# Designing a minibinder against a gamma carbonic anhydrase family protein

The target was a gamma carbonic anhydrase family protein from Eubacteriales. Its binding site consisted of strand residues and neighbouring loops, and the binder was a helical miniprotein of 75 residues.

Target sequence: MKKPQIDEQAVVADGAVVLGDVTIEKNASIWYNAVIRGDVNSISIGEGTNIQDLAVLHVDADAPLSIGKNVTIGHGAILHGCTIQDQALIGMGAIVLNGAKIGKGSMIAAGALVPQNTVVPDGALYMGNPAKFRRMLTEEELTANLKNAANYIKESKDLNN

Starting binder: GAEGERIAEELEAEFQRLVAAAVAEPSLETFRQMKDVVEKMKPYVDPEDVPDAYELYKVLFKKYLREEAERLGLN

Modelled complex:
């Protein structure tokens, strides 16, 4: 099994499990008891992204997991073989299945289930099970999501101290 | 009812298929199809759950025009 490649400026909290073909870029943070397992395919986690408590990231042999920059993956979210573009926010407890593509700056509401191969447009809000388009995010919401990601970068530095 | 919920689910799936098509390549035909699906959907869903096809189309088309301008050097 390949060893994870974790940038020296990334943070992995106590209890987190990171195994296999996983790349974690600078200023990314992996929080308490998250499980990230790149055993049968690759997982990439972009600069400044936060993977919050108890999140599960996994893959299938034909479905890698790619997460862009400054993404927020909420507590207890489950991501399986999907693509999450920059600045997206995945709400706590959401499930995102193989082949789903979550556009830049989009948001998946808490508890939503995004079925396989779903395309979520940039800046869209999706909610529910199955997740459906609700509306476009406002500029204020987009800014708040970016600020949230930036706050997680700051908070993660205390974990190293 | 159950039949109305099934019809709503089928129409919502069709709407999402059109969203995926429009993300790949926006067009006025795709927008017309989205609008038609939304009109068929209205009797079966609460008014607050009706997708705003026009707002979504505007965002997709703006992105397309921006990308086309970059491809053509018209920034």
């Amino acid at each position: 099994m390949k060893k994870p490649q974790i940038d020296e400026q990334a943070v992995v909290a106590d209890g987190a499990v990171v195994l296999g073909d996983v790349t974690i870029e600078k200023n990314a943070s992996i929080w308490y008891n998250a499980v990230i397992r790149g055993d049968v395919n690759s997982i990439s986690i972009g600069e400044g992204t936060n993977i919050q408590d108890l999140a599960v990231l996994h893959v299938d042999a034909d479905a890698p997991l790619s997460i862009g920059k400054n993404v927020t993956i909420g507590h207890g979210a489950i991501l399986h073989g999907c693509t999450i573009q920059d600045q997206a926010l995945i709400g706590m407890g959401a499930i995102v299945l193989n082949g789903a593509k979550i556009g830049k700056g989009s948001m998946i509401a808490a508890g939503a289930l995004v079925p396989q191969n779903t395309v979520v447009p940039d800046g869209a809000l999706y909610m529910g099970n199955p997740a459906k388009f609700r509306r476009m995010l406002t500029e204020e919401e987009l800014t708040a999501n970016l600020k949230n990601a930036a706050n997680y970068i700051k908070e993660s530095k205390d974990l190293n101290n | 009812g159950a039949e109305g919920e099934r019809i709503a689910e089928e129409l919502e799936a069709e709407f999402q298929r059109l969203v995926a098509a429009a993300v790949a390549e926006p067009s006025l035909e795709t927008f017309r199809q989205m609008k038609d699906v939304v009109e068929k959907m209205k009797p079966y869903v609460d008014p607050e759950d009706v997708p705003d096809a026009y707002e979504l189309y505007k965002v997709l088309f703006k992105k397309y025009l921006r990308e086309e301008a970059e491809r053509l050097g018209l920034n």

The target's strands contributed Tyr126, Lys132, Phe133, Arg134 and Met136, and its loops Val119 and Pro121. The binder met them with helices 1 and 3. Below, residues numbered above 100 belong to the target, and all others to the binder.

All structures were computed, and every effect on binding was predicted from their interfaces rather than measured. Each round mutated the parent, meaning the best design so far.

## Round 1: p.Phe15Leu, p.Ala20Thr and p.Glu48Ile

The predicted effect of p.Phe15Leu, p.Ala20Thr and p.Glu48Ile on binding was detrimental. In the parent, Phe15 lay against the target's Phe133, Ala20 against Val119, and Glu48 grazed Arg134. The variant could not be placed reliably, so its contacts were unknown. Losing an aromatic pairing or crowding Val119 may have contributed. The starting design stayed.

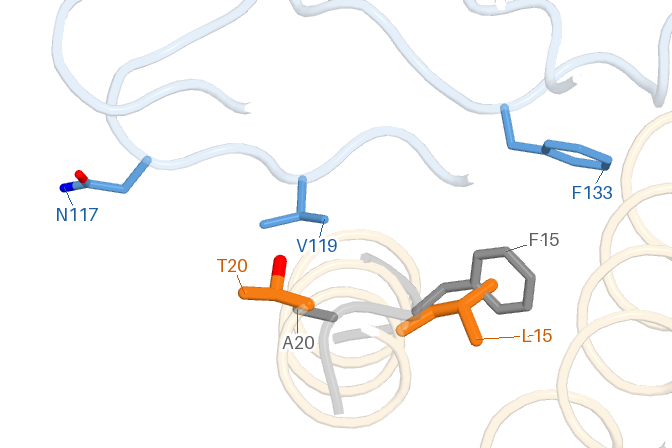
Binder mutations p.Ala20Thr and p.Phe15Leu near Asn117, Val119 and Phe133, with old side chains gray, new ones orange and target residues blue. Only one of the repeated predictions is pictured each time, with dashes for its possible hydrogen bonds; the description keeps to bonds found in a majority of the models.

## Round 2: p.Glu12Val and p.Val19Phe

Together, p.Glu12Val and p.Val19Phe were predicted to be highly unfavorable for binding. Glu12 had formed a salt bridge with Lys132, which valine cannot do, and Val19 had rested on Pro121, where phenylalanine might be too bulky. No dependable complex emerged to distinguish these explanations, and both mutations were dropped.

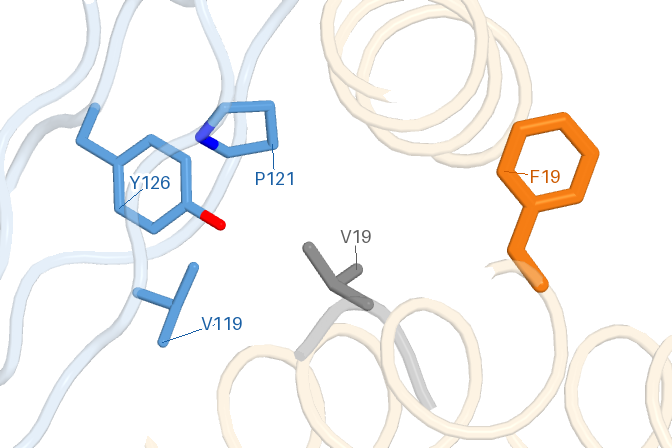
p.Val19Phe, laid onto the parent's pose, beside target Val119, Pro121 and Tyr126.

## Round 3: p.Gln16Glu and p.Val19Met

The pair p.Gln16Glu and p.Val19Met likely made the binder much looser than its parent. Gln16 had hydrogen-bonded to Tyr126 and the Val119 backbone. Glutamate lacks its amide donor, while methionine put a longer chain where Val19 met Pro121. Either could have mattered, but the variant's placement was uncertain. Neither was kept.

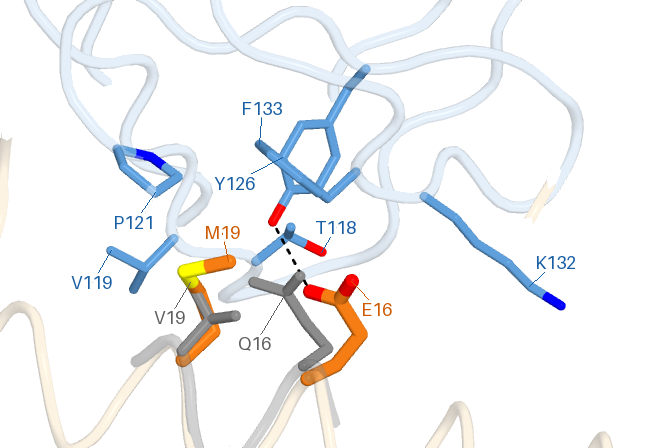
p.Gln16Glu and p.Val19Met among target Val119, Pro121, Tyr126 and Phe133.

## Round 4: p.Gln16Ser and p.Phe61Leu

With p.Gln16Ser and p.Phe61Leu, binding was likely to be poorer. Serine was probably too short to reproduce the hydrogen bonds of Gln16. Phe61 had no consistent target contact, though replacing it might have altered the binder's own packing. Without a trustworthy pose the cause remained open, and the parent stood.

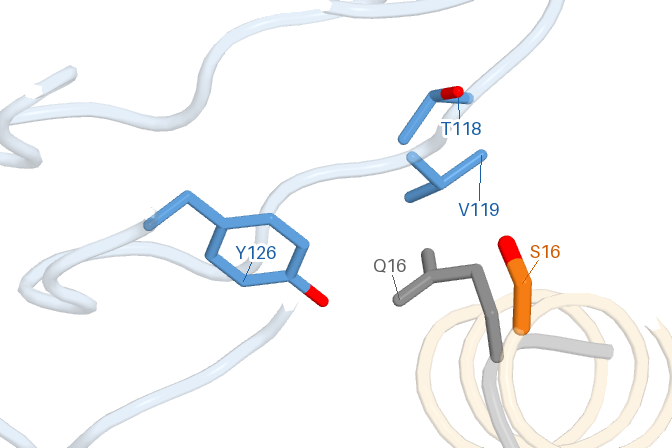
p.Gln16Ser facing target Thr118, Val119 and Tyr126.

## Round 5: p.Ala2Glu, p.Gln16Met and p.Leu28Ala

The computed effect of p.Ala2Glu, p.Gln16Met and p.Leu28Ala was strongly detrimental. Only Gln16 had engaged the target steadily, and methionine removed its amide. Shortening Leu28 could instead have loosened helix 2. The complex was too uncertain to assign a cause, and the variant was discarded.

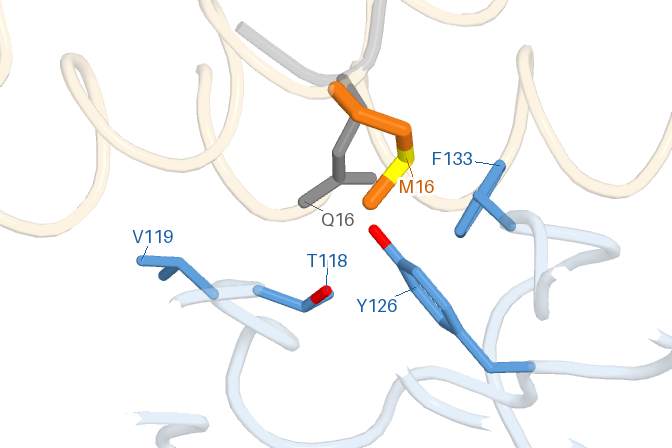
p.Gln16Met, superimposed on the parent's pose, near target Thr118, Val119, Tyr126 and Phe133.

## Round 6: p.Glu12Asn, p.Phe15Ser and p.Leu56Gly

Combining p.Glu12Asn, p.Phe15Ser and p.Leu56Gly was predicted to be very unfavorable. It removed the charge facing Lys132, the ring against Phe133, and the leucine touching Pro121, Phe133 and Met136. Glycine also tends to destabilize helices. No reliable pose resulted, and the starting design remained the parent.

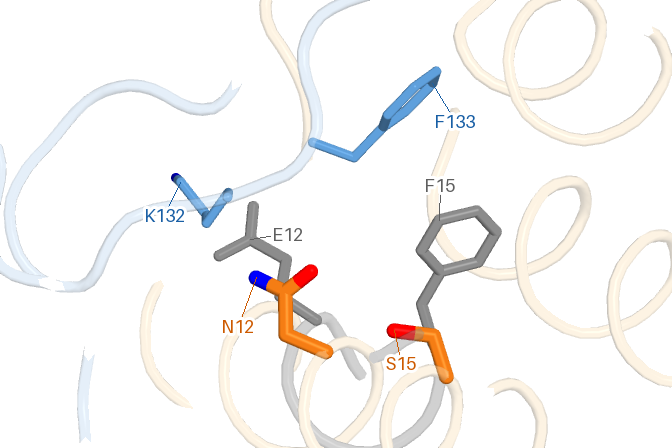
p.Glu12Asn and p.Phe15Ser, laid onto the parent's pose, opposite target Lys132 and Phe133.

## Round 7: p.Thr30Val, p.Asp52Leu and p.Glu55Tyr

The set p.Thr30Val, p.Asp52Leu and p.Glu55Tyr likely made the binder tighter. Asp52 had only brushed Phe133, whereas Leu52 settled against Arg134, whose side chain offers a hydrocarbon stem. Glu55 had touched Met136, while Tyr55 lay against Phe133 and Arg135. Position 30 stayed clear of the target.

Better nonpolar coverage of the strand may have outweighed the packing lost by Glu12 on Lys132, Phe15 on Phe133 and Gln16 on Tyr126. No mutation was isolated, and all three entered the new parent.

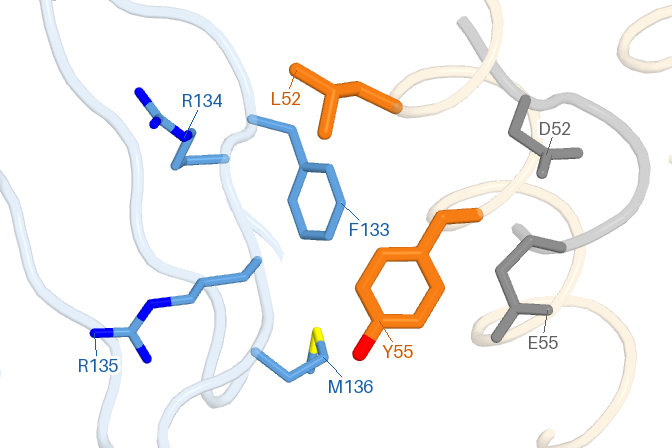
p.Glu55Tyr and p.Asp52Leu along target Phe133, Arg134, Arg135 and Met136, with the old binder laid onto the new pose.

## Round 8: p.Pro51Ala and p.Tyr55Arg

With p.Pro51Ala and p.Tyr55Arg, binding was likely to be better. Arg55 kept the Phe133 contact and exchanged packing on Arg135 for a hydrogen bond to the Arg134 backbone. Neither residue at 51 touched the target steadily, so alanine may have acted through the shape of helix 3. Gln16 lost its packing on Thr118 and its hydrogen bond to Tyr126. Both mutations were carried forward.

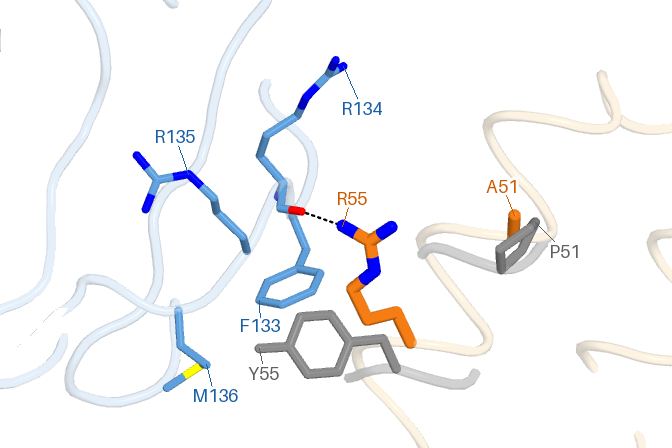
p.Tyr55Arg and p.Pro51Ala beside target Phe133, Arg134, Arg135 and Met136.

## Round 9: p.Ala20Glu, p.Met34Leu and p.Leu52Thr

The modelled effect of p.Ala20Glu, p.Met34Leu and p.Leu52Thr was severely detrimental. Glu20 stayed on Val119 and gained a salt bridge with Lys101, Thr52 touched Phe133 instead of Arg134, and position 34 remained outside the interface. Meanwhile, the Glu12 bridge to Lys132 disappeared, as did the packing of Val19 on Pro121 and Arg55 on Phe133. The new ion pair apparently could not offset these losses, and the parent was retained.

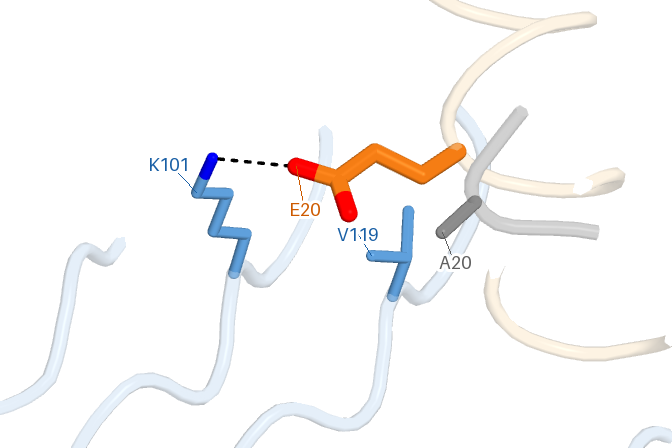
p.Ala20Glu with target Lys101 and Val119.

## Round 10: p.Val23Ala, p.Phe31Ile and p.Val59Thr

Jointly, p.Val23Ala, p.Phe31Ile and p.Val59Thr were predicted to be strongly unfavorable. Ala23 no longer reached Val119 or Pro121, and Leu60 also left Pro121, although Asp49 gained contact with Lys132. Thr59 still met Met136, but brought a hydroxyl to a nonpolar partner. Position 31 made no steady target contact. Uncovering the loop was a plausible cost, and the set was rejected.

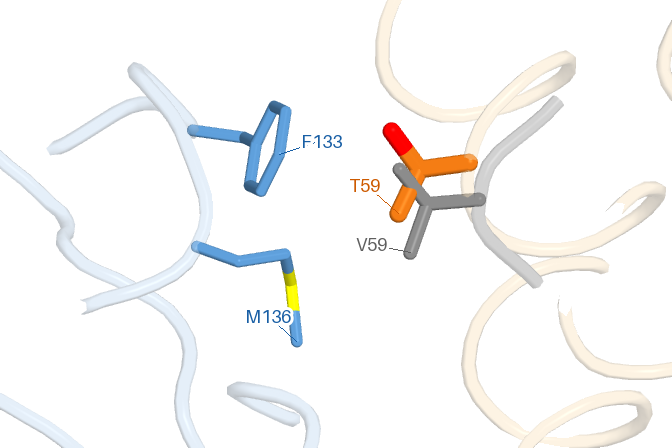
p.Val59Thr near target Phe133 and Met136.

## Round 11: p.Val23Ala, p.Arg55Gln and p.Val59Asn

The combination of p.Val23Ala, p.Arg55Gln and p.Val59Asn likely made the binder looser. Ala23 only skimmed Val119, Gln55 held Phe133 without the bond to Arg134, and Asn59 remained against Met136. Like round 10, this shortened position 23 and made 59 polar, suggesting that at least one of those valines mattered. The parent was unchanged.

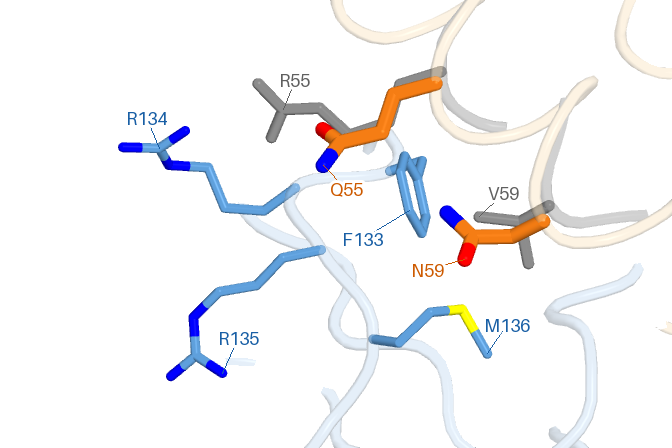
p.Arg55Gln and p.Val59Asn along target Phe133, Arg134, Arg135 and Met136.

## Round 12: p.Leu52Met and p.Leu56Met

With p.Leu52Met and p.Leu56Met, binding was likely to be far poorer. Met52 preserved the Arg134 contact, and Met56 reached Pro121 and Tyr126 as well as Phe133, leucine's partner in the parent. Arg55 lost its backbone hydrogen bond. These contacts did not readily explain so large a drop, though flexible methionines may have fitted less snugly. Both leucines stayed.

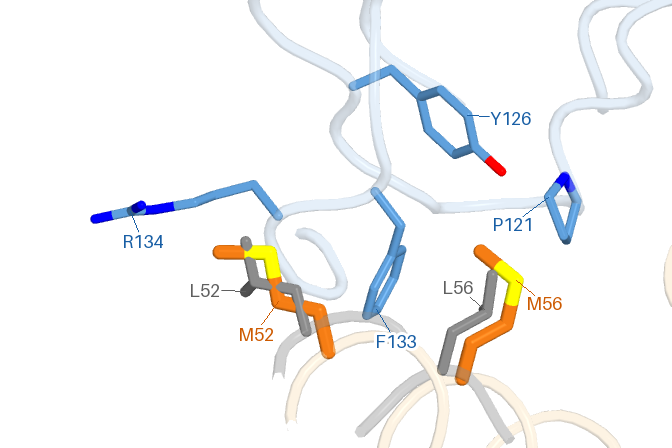
p.Leu56Met and p.Leu52Met against target Pro121, Tyr126, Phe133 and Arg134.

## Round 13: p.Ala51Pro, p.Leu52Gly and p.Leu56Gly

The expected effect of p.Ala51Pro, p.Leu52Gly and p.Leu56Gly was highly detrimental, and no convincing complex was found. Proline at 51 had been tolerated earlier. The glycines were likelier causes, since they removed the side chains covering Arg134 and Phe133 and probably weakened helix 3. None was adopted.

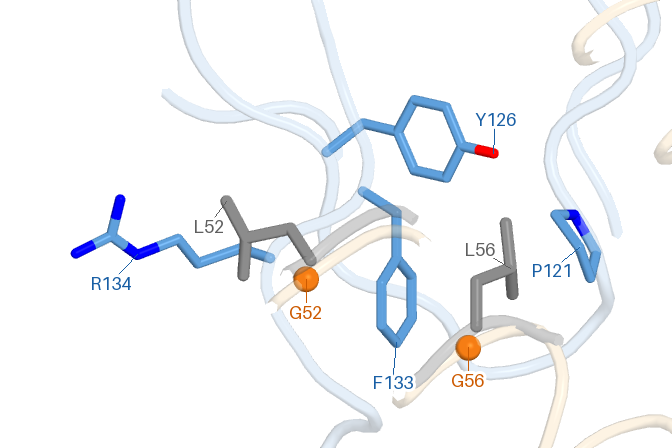
p.Leu56Gly and p.Leu52Gly, superimposed on the parent's pose, near target Pro121, Tyr126, Phe133 and Arg134.

## Round 14: p.Leu52Phe and p.Arg55Pro

Together, p.Leu52Phe and p.Arg55Pro were predicted to be very unfavorable. Phenylalanine put a rigid ring where leucine had met Arg134. Proline removed the arginine that engaged Phe133 and Arg134, and, lacking a backbone NH, may have distorted the helix. The variant's position was unresolved, and the parent was kept.

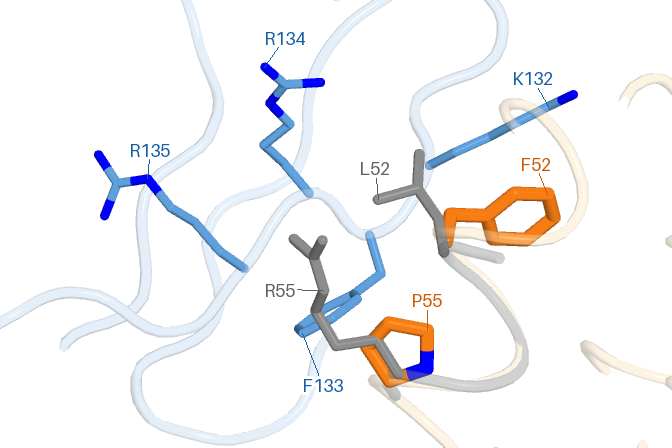
p.Leu52Phe and p.Arg55Pro near target Lys132, Phe133, Arg134 and Arg135.

## Round 15: p.Ala20Leu, p.Leu56Gln and p.Val59Gln

The mutations p.Ala20Leu, p.Leu56Gln and p.Val59Gln likely made the binder much looser. Leucine added bulk where Ala20 met Val119, while polar amides replaced the hydrocarbon facing Phe133 and Met136. Crowding and the cost of burying amides were both plausible, but no reliable pose was available to check. All three were dropped.

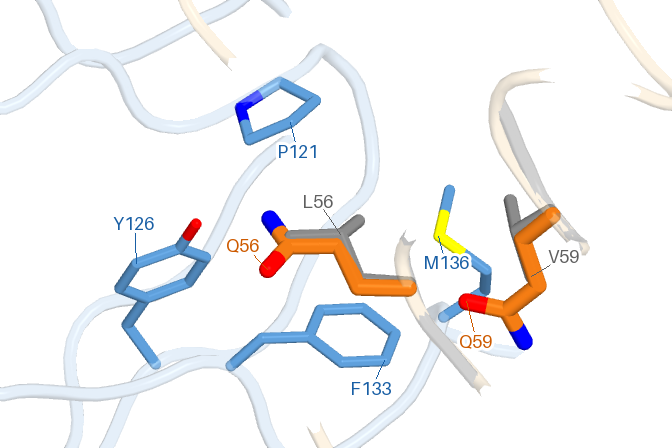
p.Leu56Gln and p.Val59Gln, laid onto the parent's pose, by target Pro121, Tyr126, Phe133 and Met136.

## Round 16: p.Gln16Ser and p.Arg55Gln

With p.Gln16Ser and p.Arg55Gln, binding was likely to be better. Gln16 by now only grazed Thr118 and Tyr126, and Ser16 made no steady contact. Gln55 stayed on Phe133 but gave up the Arg134 hydrogen bond. The contacts did not explain the gain, though removing positive charge beside the target's arginines may have helped.

This became the parent. Both mutations had appeared in weaker predicted designs, in rounds 4 and 11, showing why a combination's result cannot be assigned to each member.

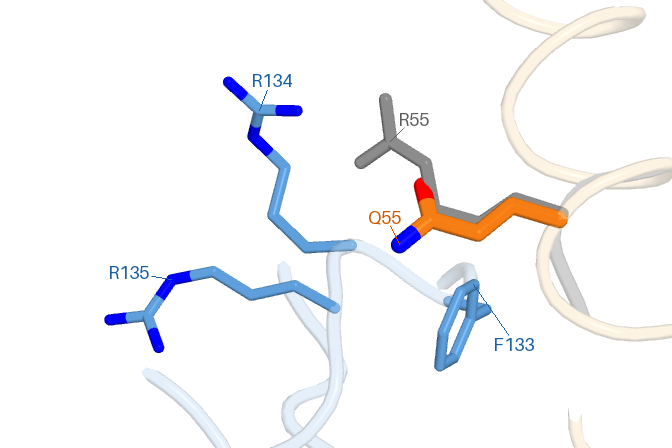
p.Arg55Gln beside target Phe133, Arg134 and Arg135.

## Round 17: p.Gln55Arg and p.Leu60Phe

The predicted effect of p.Gln55Arg and p.Leu60Phe was strongly detrimental, leaving no dependable pose. Gln55 had rested on Phe133 and Leu60 on Pro121. Because arginine at 55 had served in an earlier parent, suspicion fell mainly on phenylalanine crowding Pro121, although it was not tested alone. The parent stayed.

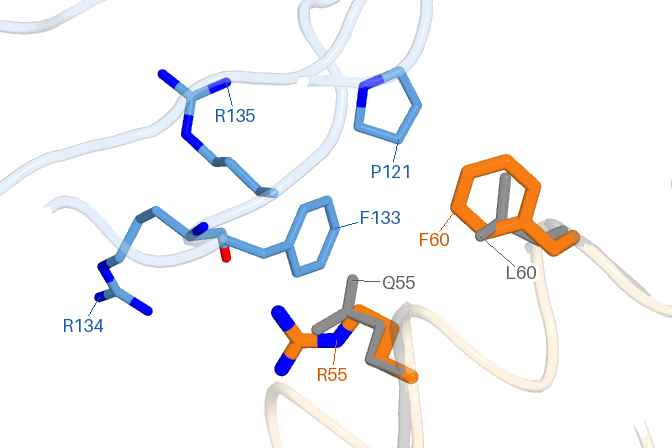
p.Leu60Phe and p.Gln55Arg, superimposed on the parent's pose, near target Pro121, Phe133, Arg134 and Arg135.

## The resulting design and what the target wants

The best design came from round 16 and carried p.Gln16Ser, p.Thr30Val, p.Pro51Ala, p.Asp52Leu and p.Glu55Gln relative to the start. It was predicted to bind far better, with a confidently modelled interface.

Final binder: GAEGERIAEELEAEFSRLVAAAVAEPSLEVFRQMKDVVEKMKPYVDPEDVALAYQLYKVLFKKYLREEAERLGLN

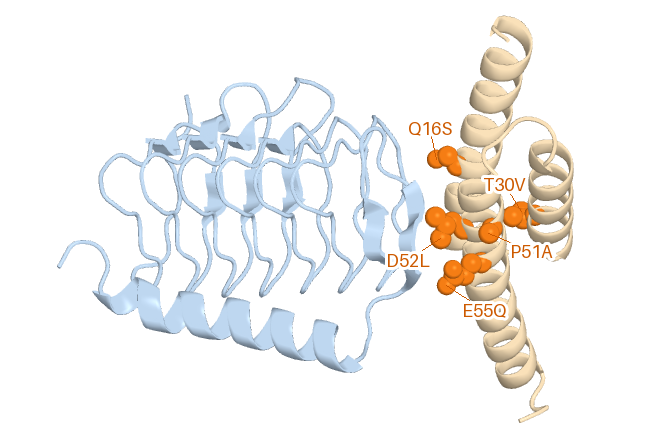
The final complex, with the target pale blue, the binder pale orange and side chains that differ from the start as orange spheres.

The predictions favored compact nonpolar side chains over the target's loop: the binder's Val19 and Leu60 on Pro121, Ala20 on Val119, and Val23 on both. Along the strand, they favored Leu52 on Arg134, Leu56 on Phe133 and Val59 on Met136. Position 55 covered Phe133 with several chemistries, with neutral glutamine in the best design. Acidic Glu12 and Asp49 paired with Lys132, while the original hydrogen bonds from position 16 appeared dispensable once helix 3 had changed.

The predictions disfavored combinations that enlarged positions 19, 20 or 60, shortened 23, replaced either leucine at 52 and 56, made 59 polar, or put glycine or proline within the contact stretch from 52 to 56. Since mutations always came in groups, these remained inferences. Overall, the models favored intact helices with closely fitting hydrophobic side chains, and acidic partners for the target's Lys132.